The target is a DNA-binding transcriptional regulator of the MarR family from Aliiruegeria lutimaris.

Target sequence: MSPERSAFMSLHSLYSRMQGFVEKAKIEPPLSRMERQEIGIFEHPQPLHFIARQVAALRSSGTAIAASLEEKGLAGRRRASRDGEVWLLGLTDAGHNTHEHLIERFSKLFRQEVRLTRAEIVSLASMLSRLDTSAREIALPRIDLKGEAQHGTG

Starting minibinder sequence: SLAELVRELPGYRAYEKDGKVVLRIEAESEEEKYEARALVRELERERGIKAPDIKGELFSQVAEIALPEEDARRLIEALREAARQ

Predicted complex (target, then binder):
């Protein structure tokens, strides 16, 4: 078996097992698959127009995801600047708690499934990130926080 | 005291309220607040500390967690160890 085929089959198997477990997790409030994906990868306030890219969803579903998270009390929005039309989505305390719960559950499952050392997991993450260059670019459209920080730094 | 221990941790304050210790995250940015919350949760899990709610306002750079004194001391010590890296 070629190393390429073996690697793909292993990744597919790992993904399938982890998805099955994550989908069975009880979460309050109940979340759709896309909502869980958005909350799970939510590492800082994000422009609304970037939501669909983060969850690899169809274009129109990003706005619906944000609205649903807000309706569930997990997120809220503000303008990025006084006169701008860009809206940022951020997590409420409930949204943060959900994110942290999802991360903890994912990390626990991942360690159980791969049985690698911490150093090996770091190395694996580095190799996998090279396969998906958008992962680093999705991390942060940096909003001009210097302007907002001057007003919001308390 | 706990306040003296936390003085060596940039971005944290500690004070007593209602028989508990409040650890206050005072981040330089919203991104740093998210990172600090993640670190606190990781250390709580690693040290077997109960994970009470972390409270903060939406889009604020400040968040607070109220812990029994013993748990707060253990968490602050873990934060100090992490900062030495």

All structures and outcomes described here were predicted by computation, and none was measured.

## Round 1: E30A, D53E, L58Y

In the starting binder, Glu30 on helix 2 lay against the target's Pro45 and formed a salt bridge with its Arg78. Among the binder's loop residues, Asp53 grazed target Asn97, and Leu58 rested on target Gly76, Gly90, Leu91 and Thr92. The variant was far inferior by the score, so the starting design remained the current lead. No reliable binding pose emerged. Tyrosine may have been too bulky for the leucine's site, though the lost salt bridge could also have mattered.

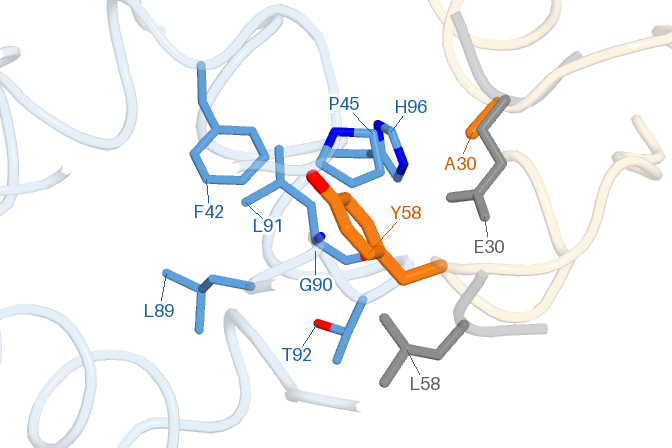
L58Y and E30A overlaid on the earlier pose, with old side chains gray, new ones orange, and target residues including Pro45, Gly90 and Leu91 blue. Throughout, dashed lines are the polar contacts of just the one model drawn; the text counts only contacts that most of the models share.

## Round 2: R41M, F59Y

The binder's Arg41, on helix 2, formed a salt bridge with target Glu100. Its loop residue Phe59 lay against target Pro45 and two strands, Gly76 to Arg78 and Leu88 to Gly90. Together these mutations were expected to reduce affinity sharply and were dropped. The variant could not be placed with confidence. Methionine cannot pair with a carboxylate, and tyrosine may have pushed a hydroxyl into a site with no partner for it.

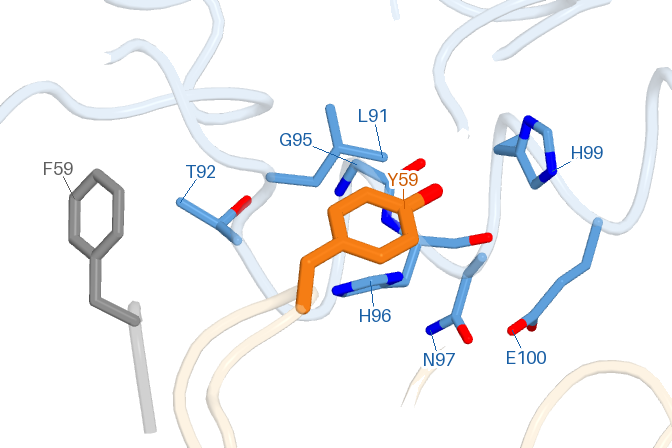
F59Y superimposed on the earlier pose, with target residues including Leu91, His96 and Glu100.

## Round 3: E30P, E32A, L58I

Binder Glu30 contacted the target's Pro45 and Arg78, while nearby Glu32 had no steady target partner. Binder Leu58 covered target Gly76 and Gly90 to Thr92. This combination was superior by the score and became the current lead.

Pro30 kept the contact with target Pro45 but gave up the salt bridge, and Ala32 stayed out of the interface. Ile58 held on to target Gly90, Leu91 and Thr92 without reaching Gly76. Proline may have steadied the early part of helix 2, and isoleucine preserved hydrophobic packing, but the gain could not be assigned to one mutation.

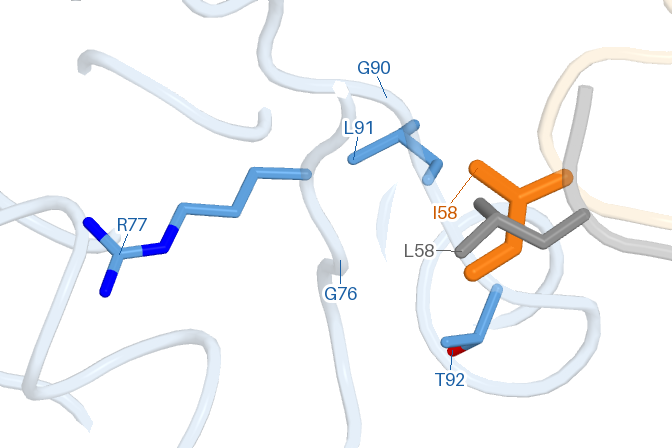
L58I beside target Gly76, Arg77, Gly90, Leu91 and Thr92.

## Round 4: Y34E, R37Y

Tyr34, on the binder's helix 2, nestled among target Phe42 to Pro45, Leu91 and His96, and hydrogen-bonded to the Leu91 backbone. Binder Arg37 made a hydrogen bond to target His96 and a salt bridge to Glu100. By the score, the variant was greatly inferior to the current lead. Its pose was unresolved. Glutamate probably could not replace the aromatic ring's broad packing, and tyrosine at position 37 removed a charge that complemented the target.

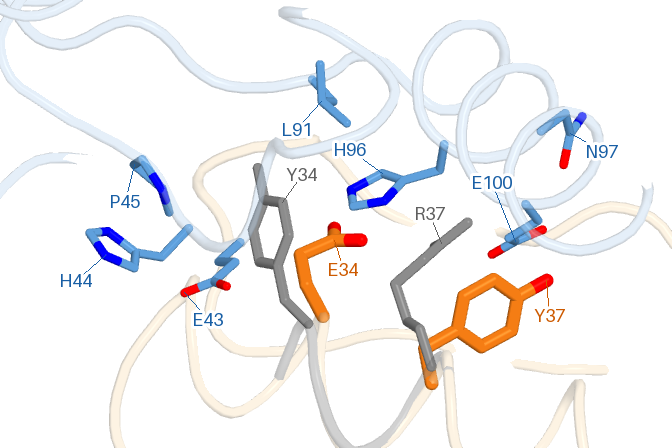
Y34E and R37Y laid onto the earlier pose near target His44, Pro45, Leu91, His96 and Glu100.

## Round 5: R45L, I58N

The binder's Arg45 only brushed target Glu104, whereas its Ile58 sat on target Gly90, Leu91 and Thr92. A large reduction in affinity was expected, and neither mutation was kept. No dependable complex was obtained. Since Arg45 was peripheral, the likelier cause was placing a polar amide, which is costly to strip of water, where a hydrocarbon side chain had packed.

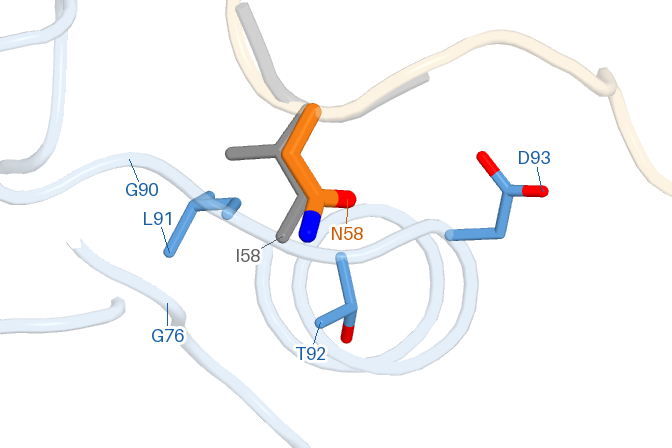
I58N on the earlier pose, with target Gly90, Leu91, Thr92 and Asp93.

## Round 6: Y34F, R41K

Binder Tyr34 used its ring to contact the target's Phe42 to Pro45 loop, Leu91 and His96, and also hydrogen-bonded to the Leu91 backbone. Binder Arg41 paired with target Glu100. The variant proved far inferior by the score and was set aside.

Phe34 touched target Phe42, Glu43, His96 and His99, losing His44, Pro45 and Leu91 along with the hydrogen bond. Lys41 still touched target Glu100 but made no salt bridge. Binder Arg37 lost its hydrogen bond to target His96 and traded Glu100 for Asp93, while binder Asp53 settled against target Asn97. This suggested that the tyrosine hydroxyl, the reach of arginine, or both helped position helix 2.

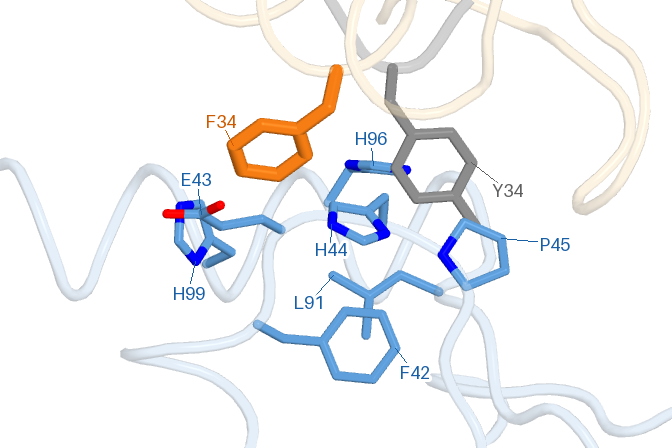
Y34F among target Phe42, Glu43, His44, Pro45, Leu91, His96 and His99.

## Round 7: R45T, F59L

Binder Arg45 had only a glancing contact with target Glu104, while binder Phe59 spanned the two target strands and Pro45. These mutations were expected to reduce affinity greatly, leaving the current lead in place. The new contacts could not be established. Leucine is hydrophobic but lacks a flat ring, which may be what fits over target Gly76 and Gly90, where the absence of side chains leaves the backbone accessible.

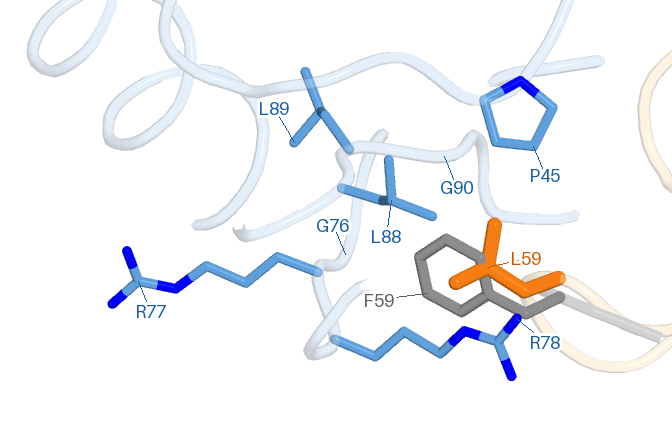
F59L overlaid on the earlier pose against target Pro45, Gly76 to Arg78 and Leu88 to Gly90.

## Round 8: E35D, P68S

Neither the binder's Glu35, on helix 2, nor its loop residue Pro68 had a persistent contact with the target. The pair was expected to enhance affinity and was carried forward into the current lead. Asp35 and Ser68 made no steady contacts either, so contacts did not explain the gain. An effect on the binder's own conformation was one possibility.

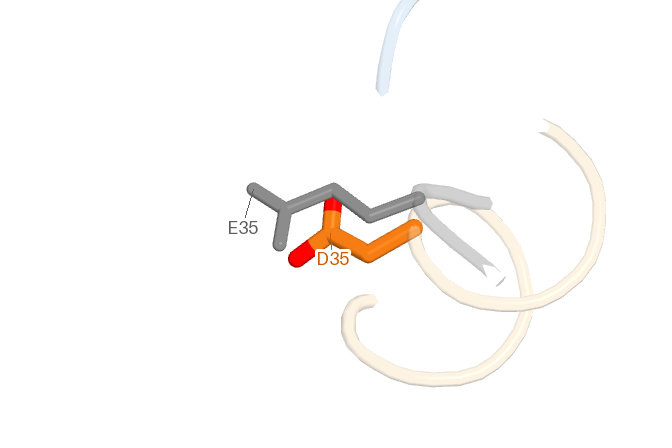
E35D, with no target residue near enough to be drawn.

## Round 9: E42D, F59N

Glu42 on the binder's helix 2 had no regular target partner, and binder Phe59 covered target Gly76 to Arg78 and Leu88 to Gly90. The result was markedly inferior by the score and was discarded. No convincing pose was found. Exchanging a broad nonpolar ring for a small amide was the more plausible cause, although aspartate could also have weakened the helix.

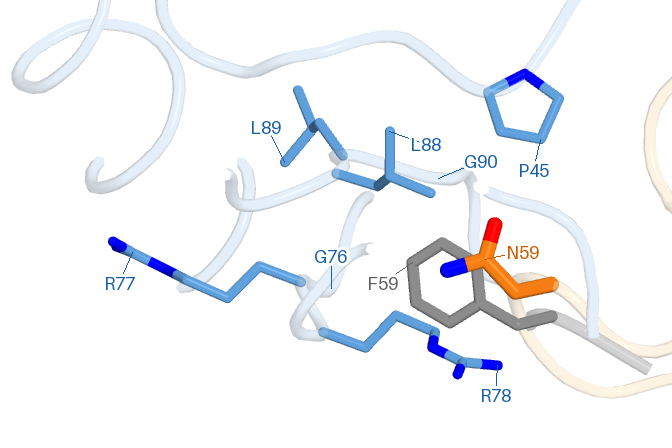
F59N placed on the earlier pose, with target Pro45, Gly76 to Arg78 and Leu88 to Gly90.

## Round 10: R37H, K55Y, I58T

Binder Arg37 engaged target His96 and Glu100. In the binder's loop, Lys55 skimmed target Asp93 and Ile58 lay on target Gly90 to Thr92. Affinity was expected to fall steeply, so the current lead stood. The variant had no trustworthy placement. Histidine is shorter than arginine and mostly neutral, while threonine keeps isoleucine's branching with less nonpolar surface, so either could have loosened the interface.

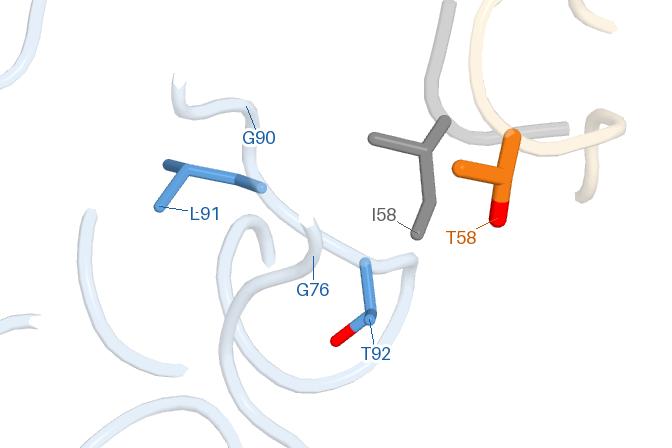
I58T superimposed on the earlier pose beside target Gly76, Gly90, Leu91 and Thr92.

## Round 11: R47N, Q61K

The binder's Arg47, on helix 2, and Gln61, in a loop, both lacked steady target contacts. The score placed this variant as superior, and it became the current lead.

Neither Asn47 nor Lys61 engaged the target consistently, but the interface shifted elsewhere. Binder Asp35 now rested against target His44 and hydrogen-bonded to it. Binder Tyr34 lost its packing with target Glu43 and Leu91 while keeping the bond to the Leu91 backbone. A small reseating of helix 2 may have contributed, though how either mutation would cause that was unclear.

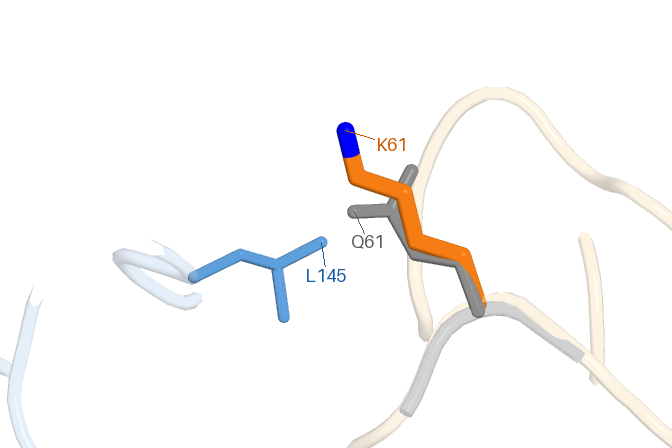
Q61K near target Leu145, with the old binder laid onto the new pose.

## Round 12: E31V, F59R

In the current lead, Glu31 leaned on target His44, and Phe59 reached target Ile143 as well as Pro45 and both strands. Mutating the two was expected to reduce affinity severely, and the variant was dropped. Its binding mode remained uncertain. Arginine would have brought a positive charge close to target Arg77 and Arg78, probably adding repulsion to the loss of the ring.

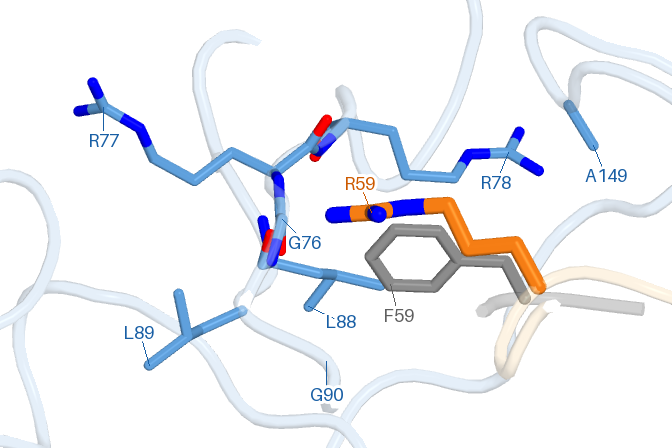
F59R on the earlier pose, with target residues including Arg77, Arg78, Leu88 and Gly90.

## Round 13: P30W, E31H, F59D

Binder Pro30 by now lay against target Ile143 and Leu145. Beside it, Glu31 touched target His44, while binder Phe59 occupied its site on the strands. The triple variant came out far inferior by the score and was not retained. It yielded no reliable pose. Even with target arginines nearby, aspartate was probably a poor substitute for aromatic packing, and the bulky tryptophan may have added crowding.

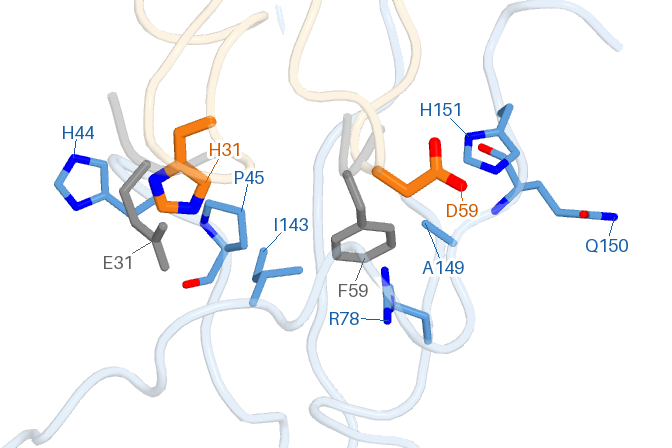
F59D and E31H overlaid on the earlier pose near target His44, Pro45, Arg78 and Ile143.

## Round 14: R41A, E57P

The binder's Arg41 held its salt bridge with target Glu100, and its loop residue Glu57 touched target His151. A major loss of affinity was predicted, and the current lead was unchanged. No new contacts could be assigned confidently. Alanine removed the charge pair, while proline may have distorted the binder loop that presents Ile58 and Phe59.

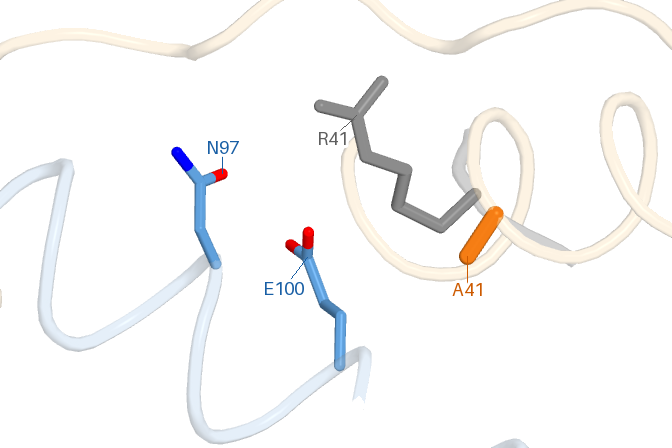
R41A laid onto the earlier pose, with target Asn97 and Glu100.

## Round 15: R37Y, R41I, F59L

Binder Arg37 now paired with target Asp93 and lay against His96. Binder Arg41 paired with target Glu100, and binder Phe59 covered the strands. Relative to the current lead, this variant was much inferior by the score. It could not be positioned reliably, plausibly because it gave up two salt bridges and the ring on the strands at once.

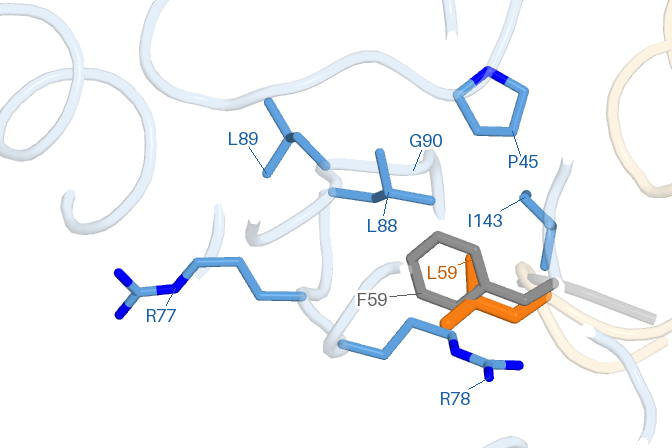
F59L on the earlier pose among target residues including Pro45, Arg78, Leu88 and Ile143.

## Round 16: D35W, F59V

Binder Asp35 hydrogen-bonded to target His44, and binder Phe59 contacted the target's strands, Pro45 and Ile143. The mutations were expected to reduce affinity substantially and were rejected. The complex was left without a dependable pose. Valine was probably too short to span the phenylalanine's site, and tryptophan was unlikely to reproduce aspartate's compact polar contact.

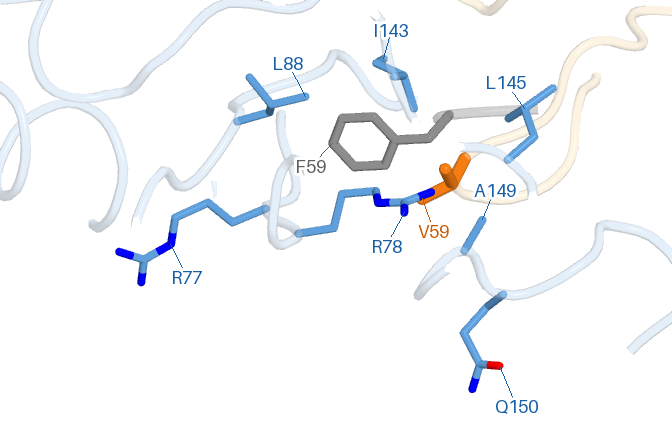
F59V superimposed on the earlier pose near target Arg77, Arg78, Leu88, Ile143 and Leu145.

## Round 17: Y34W, R37L

The binder's Tyr34 sat among target Phe42, His44, Pro45 and His96 and bonded to the Leu91 backbone. Its Arg37 engaged target Asp93 and His96. This pair was far inferior by the score, and the current lead was kept. No credible pose resulted. Tryptophan is larger than tyrosine and places its hydrogen-bond donor differently, so it may not have fitted, while leucine could not maintain the salt bridge.

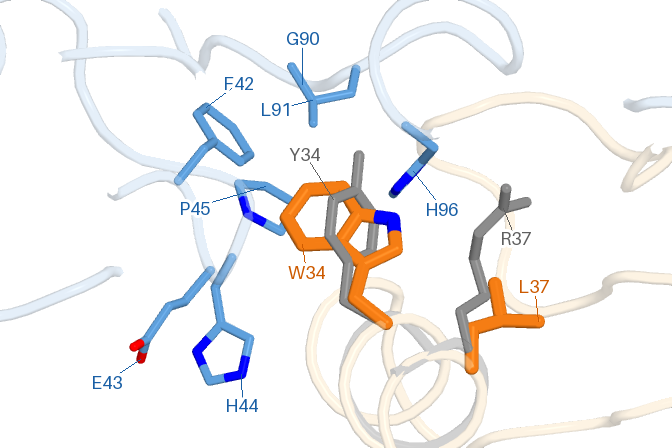
Y34W and R37L overlaid on the earlier pose, with target Phe42, His44, Pro45, Leu91 and His96.

## The best design and what the target wants

The best design came from round 11 and was far superior to the start by the score, with a confidently predicted interface. It carried E30P, E32A, E35D, R47N, L58I, Q61K and P68S.

Final sequence: SLAELVRELPGYRAYEKDGKVVLRIEAESPEAKYDARALVRELERENGIKAPDIKGEIFSKVAEIALSEEDARRLIEALREAARQ

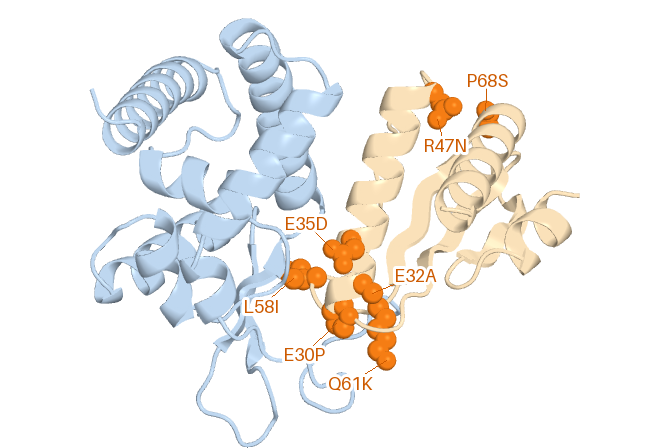
The whole final complex, with the target pale blue, the binder pale orange and side chains that differ from the start shown as orange spheres.

Every round combined mutations, so preferences at single positions remained inferences. The gains came from conservative or peripheral changes that left binder Tyr34, Arg37, Arg41 and Phe59 intact.

On the binder's helix 2, the predictions favored tyrosine at position 34, offering both a ring and a hydrogen bond to the target's Leu91 backbone. They favored arginines at 37 and 41, facing the acidic target residues Asp93 and Glu100. At the edge, binder Pro30 met target Ile143 and Leu145, and binder Glu31 and Asp35 met target His44. The original salt bridge to target Arg78 was dispensable.

In the binder's loop, the predictions favored phenylalanine at 59 across the target's two strands and an aliphatic residue such as isoleucine at 58, alongside the backbone hydrogen bond from Gly56 to target Asp93. They argued against polar or bulky aromatic residues at 58, against removing either arginine, and against every replacement tried for Tyr34 or Phe59, even chemically close ones.